User: I'm looking at the surface that a nanobody covers on the nitrogen regulatory protein P-II from Treponema. What is there to bind, and what does the binder start with?
Target sequence: MFRAEIIANNSVQDDIIEVLEENIPGILYTIQPLAHGRGGNDYKLGSGTWPETNFILVSYIDDEDKDSVRAIIAAVKKRFPDEGIKLFFVRAED
Starting nanobody: DVQLQESGGGLVQAGGSLRLSCAASGSVSDFIIMGWWRQAPGKEREFVARIIIGYKTYLADSVKGRFTISIDSAENTLALQMNRLKPEDTAVYYCFALSDRSYWGQGTQVTVSS

Predicted structure:
């Protein structure tokens, strides 16, 4: 199995969840709703100067869904080309 | 805007076959994913098959060995070949396509009688 990790601006959280749920019905996930970080060109610190924040979505998926999740996030990136949306996979065992 | 239209549904006896087709208003090669979902009365929509365009096909365990998903480039359609049909395959079958967002067809009824 894989742990899928998605790191993105909170502004696109609902859009990411919607596309995942529509394309992988019954997908299970946990969201860390407030994360701070540095990207390549900006910071997400929840401050007066850098008010934006990130979220982290974690989902443990079957091996067969890995390439589908990658394709789904590619579609979301096409919709929001200026957003820093990051997807990582870590091999996992339960 | 993208429109999807399913065809090929109907009534069939258990053990029989049907072929579903889904016509898209644009080129099927412009999608990232196409696929089939189904919904029986009183149940949630269930994954049947998907294709990552130009790459790989995926089938639900319940239909592996019986169903085949393919792209017909000449007809510009997505197809689902359904063999050895069972009463539990009875459902409305929906065509699905993903590009920058999700698109769904209106559905076609498949009824498998015992």
């Amino acid at each position: 199995m894989f742990r899928a990790e998605i790191i993105a601006n909170n502004s696109v959280q609902d859009d990411i969840i919607e596309v995942l749920e529509e394309n992988i019905p019954g997908i299970l996930y946990t969201i860390q709703p407030l994360a701070h970080g540095r990207g390549g060109n900006d910071y997400k610190l929840g401050s007066g100067t850098w008010p934006e924040t990130n979220f982290i979505l974690v989902s443990y998926i079957d091996d067969e869904d890995k390439d589908s999740v990658r394709a789904i996030i590619a579609a979301v990136k096409k919709r929001f080309p200026d957003e820093g949306i990051k997807l990582f996979f870590v091999r996992a065992e339960d | 805007d993208v429109q999807l239209q399913e065809s090929g549904g109907g009534l069939v006896q258990a053990g029989g076959s049907l072929r579903l087709s889904c016509a898209a208003s644009g080129s099927v090669s412009d999608f990232i994913i196409m696929g089939w979902w189904r919904q029986a009365p009183g149940k949630e929509r269930e994954f049947v098959a998907r294709i990552i365009i130009g790459y790989k096909t995926y089938l639900a365990d319940s239909v592996k060995g019986r169903f085949t998903i393919s792209i017909d480039s000449a007809e510009n359609t997505l197809a689902l070949q359904m063999n050895r049909l069972k009463p539990e395959d009875t459902a409305v079958y929906y065509c699905f396509a993903l590009s920058d967002r999700s698109y769904w067809g209106q559905g076609t009824q498949v009824t498998v009688s015992s």

Expert: The covered surface is mostly helical. Val19, Glu21 and Glu22 lead to a turn at Asn23, Ile24 and Pro25. Beside them lies an acidic, polar patch of Glu64, Asp65, Asp67 and Ser68, and then a helix face with small Ala71, Ala74 and Ala75, next to the positive Lys78 and Arg79.

On the binder, Arg50 forms a salt bridge with target Asp65 and hydrogen bonds to Ser68 and the backbone of Asn23. Leu98 fills a greasy spot between Val19, Ile72 and Ala75. Every structure and ranking here is a computed prediction, with no laboratory binding measurement behind it.

User: Start with Tyr55Trp/Ser102Arg. What do the old residues do?

Expert: Binder Tyr55 rests against target Asp67 and hydrogen-bonds to it, while Ser102 hydrogen-bonds to Glu22. The variant ranks far worse than the parent, so the parent stays. The model finds no reliable placement for either new side chain. Arginine near Glu22 looks reasonable on charge alone, so the contacts don't explain the result.

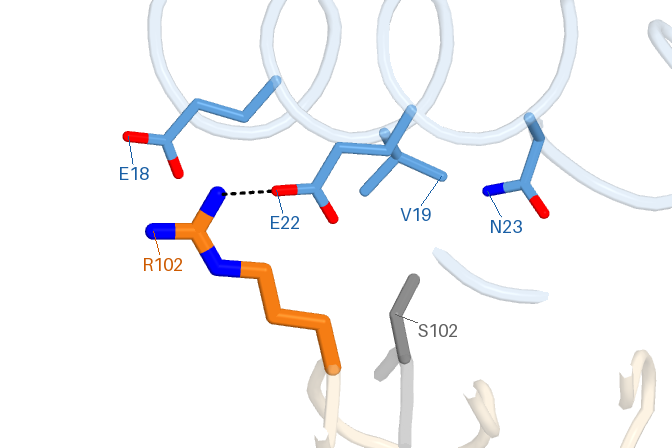
Ser102Arg near target Glu18, Val19, Glu22 and Asn23, with the old side chain in gray, the new one in orange and the target in blue. The close-ups each come from a single predicted structure, whose polar contacts are dashed; the discussion ignores those that don't recur across predictions.

User: And Tyr55Asn/Asp100Glu, from the same parent?

Expert: Tyr55 has the Asp67 contacts just described, and Asp100 lies against target Arg79. Together the substitutions are predicted to be deleterious, and the parent is kept. Asn55 has no lasting contact with the target, and Glu100 only grazes Ala75, Lys78 and Arg79, although Ile32 gains a contact with Ala74. The smaller asparagine probably gives up useful surface, but the pair can't be separated.

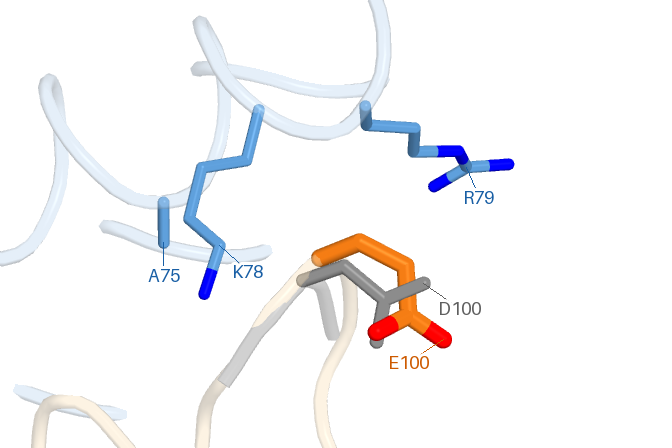
Asp100Glu near target Ala75, Lys78 and Arg79.

User: What about Ile32Val/Phe96Trp?

Expert: Ile32 sits against target Ala71 and Ala75, and Phe96 against Asn23. This variant ranks worse, and the parent doesn't change. Val32 and Trp96 still reach the same target residues as before, so the listed contacts give no reason for the drop.

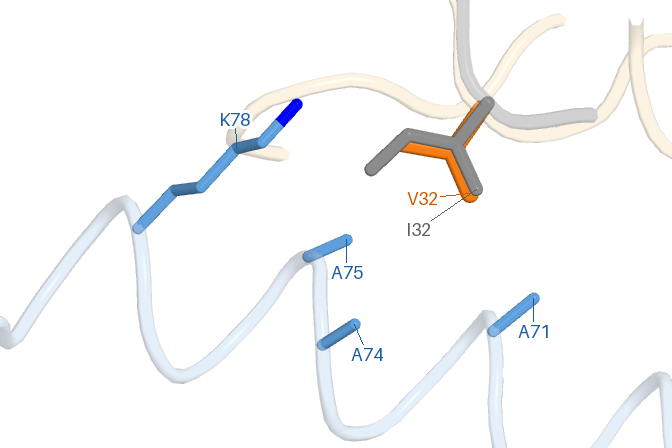
Ile32Val near target Ala71, Ala74, Ala75 and Lys78.

User: Next, Tyr55Phe/Ser102Gly. Both look like small changes.

Expert: Each removes a hydroxyl group, at positions that hydrogen-bond to target Asp67 and Glu22. The pair is computed to be strongly unfavorable, far below the parent, which stays. No trustworthy pose emerges for Phe55 or Gly102. The lost polar groups may matter, but without a pose that remains a guess.

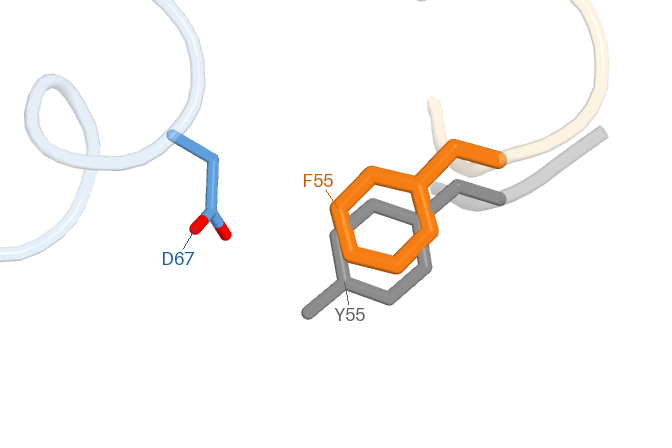
Tyr55Phe near target Asp67.

User: How about Ile32Glu/Lys56Ser?

Expert: Ile32 covers Ala71 and Ala75, and Lys56 holds a salt bridge with Asp67. The variant ranks better and becomes the new parent, carrying Glu32 and Ser56.

Glu32 now touches Ala71, Ala74, Ala75 and Lys78, and forms a salt bridge with Lys78. Ser56 replaces its salt bridge with a hydrogen bond to Asp67. The backbone of Asp30 also bonds to Lys78, and Ile52 reaches Ser68, while Trp37 leaves Asn23 and Tyr55 loses its hydrogen bond to Asp67. A negative side chain facing a lysine is the likely benefit, though the two substitutions were made together.

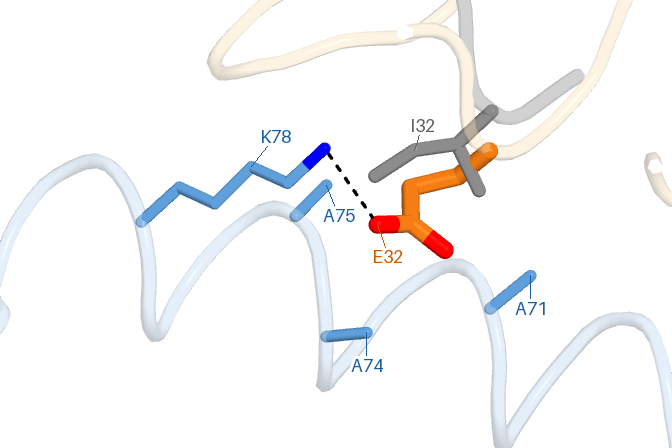
Ile32Glu near target Ala71, Ala74, Ala75 and Lys78.

User: On that new parent, what does Ile52Val/Ser102Met do?

Expert: Ile52 lies against Asp67 and Ser68, and Ser102 hydrogen-bonds to Glu22. The pair is predicted to be highly beneficial: it ranks far better, and both substitutions are carried forward.

Val52 keeps the same two neighbors. Met102 swaps the hydrogen bond for contact with Glu22 and Asn23. Around them, Trp37 hydrogen-bonds to the backbone of Glu22, Phe47 meets Pro25 and Arg50 adds contact with Ser68. In exchange, Asp30 loses its bond to Lys78, Glu32 leaves Ala74 and Phe96 leaves Asn23. Methionine's longer, greasy side chain plausibly covers more of the turn, but the gain belongs to the pair.

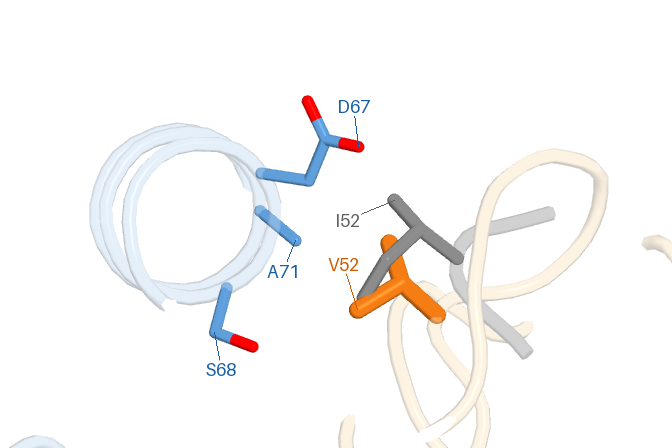
Ile52Val near target Asp67, Ser68 and Ala71.

User: Now Glu32Thr/Ser99Ile?

Expert: In this parent, Glu32 touches Ala71 and Ala75 and keeps its salt bridge with Lys78. Ser99 only skims Ala75 and Lys78. The variant ranks worse and is set aside. Thr32 reaches Ala71 alone, and Ile99 makes no more contact than serine did, although Asp30 regains its backbone bond to Lys78. Losing the charge opposite Lys78 is the likeliest cost.

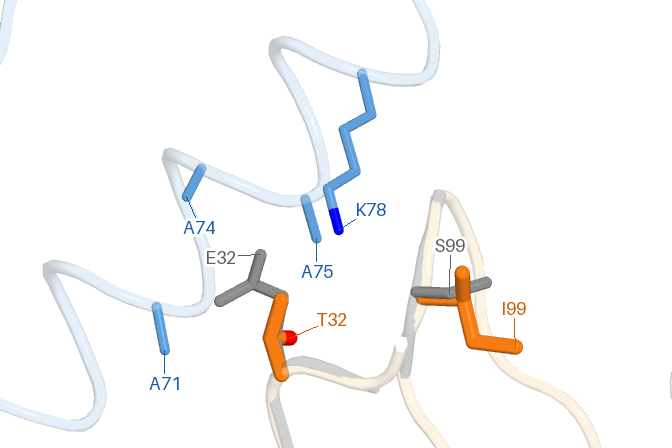
Glu32Thr and Ser99Ile near target Ala71, Ala74, Ala75 and Lys78.

User: And Tyr55Val/Ser99Tyr?

Expert: Tyr55 now lies against Asp67 without a hydrogen bond, and Ser99 is still only skimming Ala75 and Lys78. The pair is computed to be favorable, and Val55 and Tyr99 join the parent. Val55 keeps contact with Asp67, while Tyr99 settles against Lys78. Ser56 loses its hydrogen bond to Asp67. The broad aromatic ring probably gives Lys78 a better surface than serine could, though Val55 may share the credit.

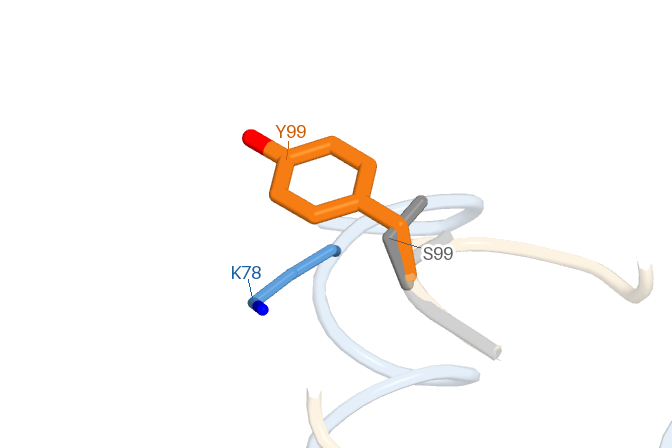
Ser99Tyr near target Lys78.

User: From there, Asp30Ser/Phe96Leu?

Expert: Neither old residue does much: Asp30 comes near Lys78, and Phe96 near Asn23. Even so, the variant ranks worse, and the parent holds.

Ser30 gains a backbone hydrogen bond to Lys78, Leu96 lightly meets Glu22 and Asn23, Glu32 reaches Ala74, and Met102 reaches Glu18 and Val19. Against that, Ile33 leaves Asn23, Trp37 loses its hydrogen bond to the backbone of Glu22, and Arg50 no longer rests on Ser68. Those losses may outweigh the gains, but the contacts don't settle it.

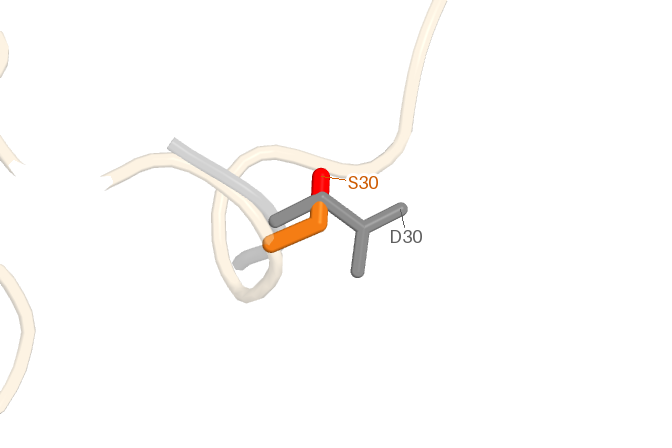
Asp30Ser, with no target residue close enough to be drawn.

User: What if Arg50 itself changes, in Arg50Gly/Asp100Glu?

Expert: Arg50 has the salt bridge with Asp65, the hydrogen bonds to Ser68 and the backbone of Asn23, and contact with Ser68. Asp100 lies against Lys78 and Arg79. The variant ranks far worse and is dropped, with no dependable pose for either new residue. Glycine has no side chain to replace any of Arg50's contacts, which is a likely cause, though Glu100 changed as well.

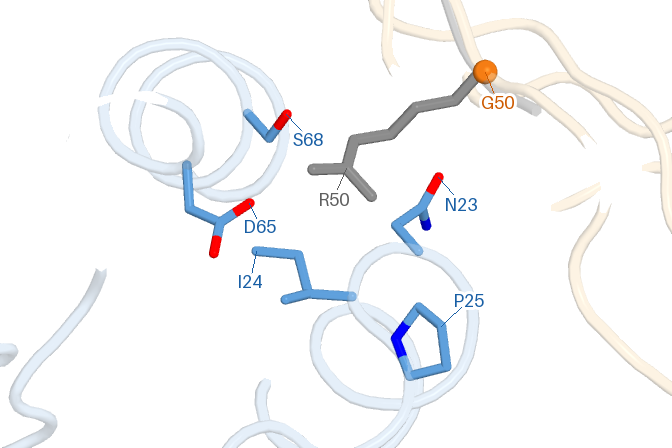
Arg50Gly, laid onto the earlier design's pose, near target Asn23, Ile24, Pro25, Asp65 and Ser68.

User: Then Ser56Glu/Met102Ile?

Expert: Ser56 sits loosely beside Asp67, and Met102 covers Glu22 and Asn23. The pair is predicted to be strongly deleterious, so the parent remains. Ile102 holds on to both of methionine's neighbors, but Glu56 places a negative charge close to negative Asp67, and Arg50 loses its contact with Ser68. Repulsion between the two acids is the more likely problem.

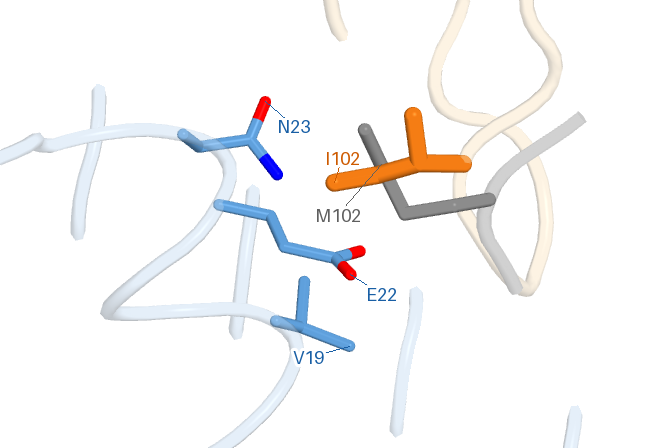
Met102Ile near target Val19, Glu22 and Asn23.

User: How does Glu32Ile/Tyr58Asn fare?

Expert: Glu32 touches Ala71, Ala75 and Lys78 and has its salt bridge with Lys78, while Tyr58 lies against Glu64. The variant ranks worse and isn't adopted.

Ile32 touches all three alanines and Lys78 but can't form the salt bridge. Asn58 gains hydrogen bonds to Ser68 and the backbone of Glu64, and Ser56 gains one to Asp67, while Ile33 leaves Asn23. The missing charge at position 32 probably matters more than the added contacts, though the loss of Tyr58 could contribute.

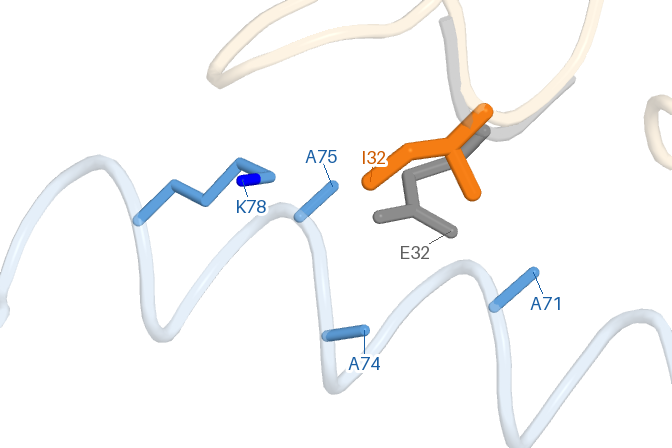
Glu32Ile near target Ala71, Ala74, Ala75 and Lys78.

User: And Asp30Gln/Tyr99Trp?

Expert: Asp30 is only close to Lys78, whereas Tyr99 lies flush with it. The pair is predicted to be neutral, so the parent stays. Gln30 is no more engaged than aspartate was. Trp99 keeps the contact with Lys78 and adds a backbone hydrogen bond to it. One large aromatic residue seems able to stand in for another here.

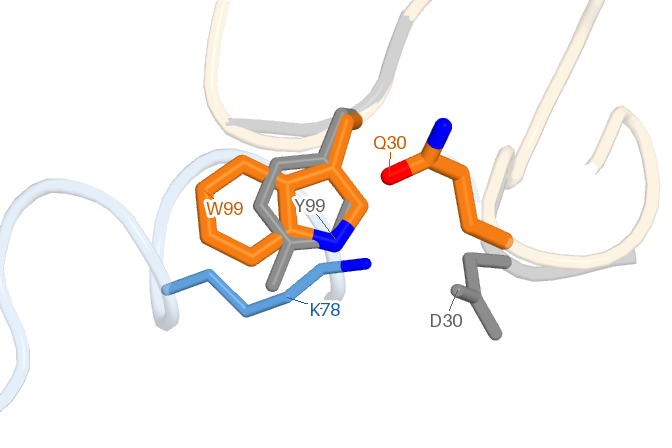
Tyr99Trp and Asp30Gln near target Lys78.

User: What about Phe96Leu/Asp100Met?

Expert: Phe96 just reaches Asn23, and Asp100 lies against Lys78 and Arg79. This one is computed to be unfavorable, and the parent is unchanged. Leu96 and Met100 keep those neighbors, Ile33 reaches Ile72 and Ser56 bonds to Asp67, but Tyr99 comes away from Lys78. Methionine also gives up a negative charge beside two positive residues, a plausible cost that this pair can't isolate.

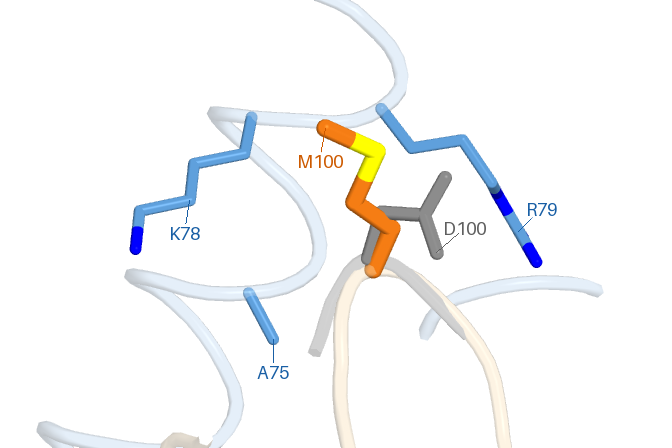
Asp100Met near target Ala75, Lys78 and Arg79.

User: Tyr58Ile/Arg101Glu reverses a charge. What happens?

Expert: Tyr58 rests on Glu64, and Arg101 touches Arg79 despite their like charges. The variant ranks about level with the parent, which is retained. Glu101 forms a salt bridge with Arg79, and Glu32 reaches Ala74. However, Ile58 makes only light contact with Glu64 and Ser68, Trp37 no longer rests on Glu22, and Arg50 leaves Ser68. The better charge match may be offset by those losses.

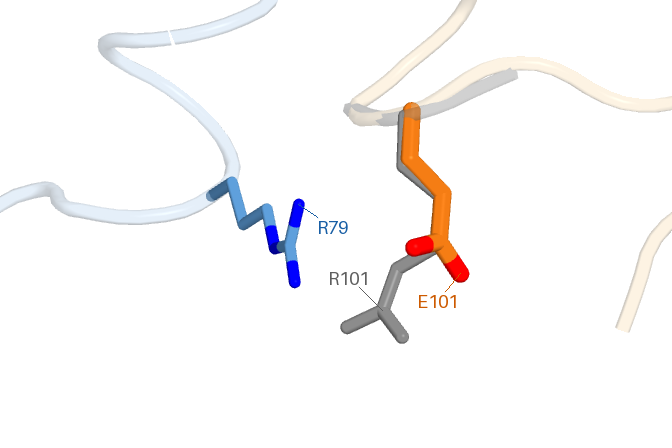
Arg101Glu near target Arg79.

User: And Ser56Asn/Arg101Lys?

Expert: Ser56 is close to Asp67 without bonding to it, and Arg101 is again the residue against Arg79. The substitutions are predicted to be neutral together, and the parent stays. Asn56 gains a hydrogen bond to Asp67, and Lys101 still touches Arg79. Lysine keeps arginine's positive charge, so little changes there, and the extra bond brings no visible gain.

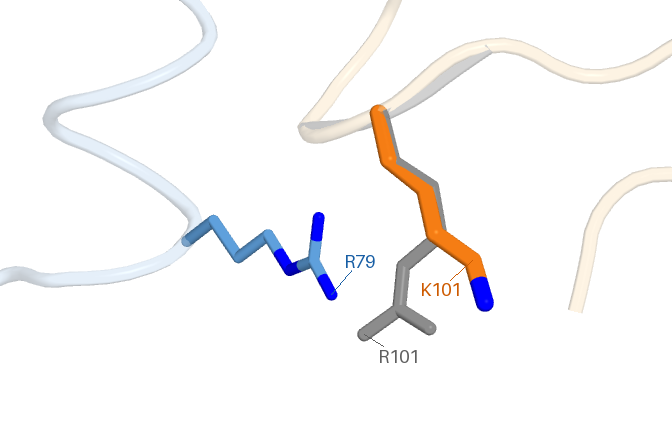
Arg101Lys near target Arg79.

User: So which design comes out on top, and what does this target want from a binder?

Expert: The best design is the parent that gained Val55 and Tyr99. It differs from the start by Ile32Glu, Ile52Val, Tyr55Val, Lys56Ser, Ser99Tyr and Ser102Met, and is predicted to rank far better.
Final nanobody: DVQLQESGGGLVQAGGSLRLSCAASGSVSDFEIMGWWRQAPGKEREFVARIVIGVSTYLADSVKGRFTISIDSAENTLALQMNRLKPEDTAVYYCFALYDRMYWGQGTQVTVSS

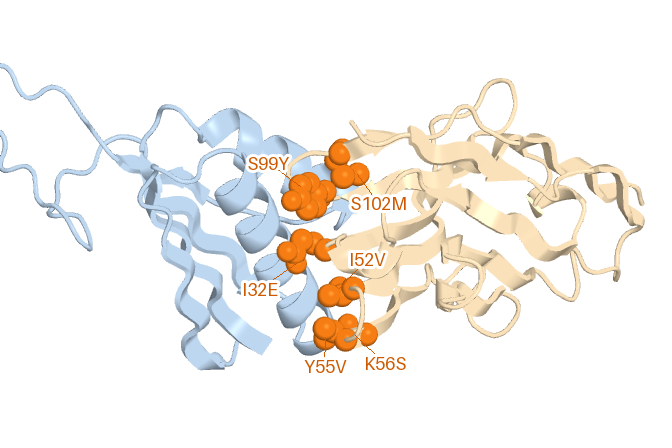
The whole final complex, with the target in pale blue, the binder in pale orange and the side chains that differ from the start as orange spheres.

The predictions favor matching each part of the surface with its own chemistry. At position 32, they favor an acid facing Lys78: valine, threonine and isoleucine all appear in variants that rank worse, though always with a second substitution. At 99, a large aromatic residue suits Lys78, and tyrosine and tryptophan look interchangeable.

Near Asp65, Ser68 and Asn23, keep Arg50, whose side chain serves all three. Near Asp67, small or polar residues work at 56, while glutamate is best avoided. Valine fits at 52 and 55. At 102, methionine suits the turn at Glu22 and Asn23; isoleucine touches the same residues, but was tried only alongside the suspect Glu56.

Aspartate is the safer choice at 100, beside Lys78 and Arg79, since the variants with glutamate or methionine all rank worse, each with a partner that may share the blame. Phe96 is also worth keeping, with the same doubt. Position 101 looks tolerant, accepting arginine, lysine or glutamate. Leu98, Trp37 and Phe47 also line the interface, but no substitution tests them.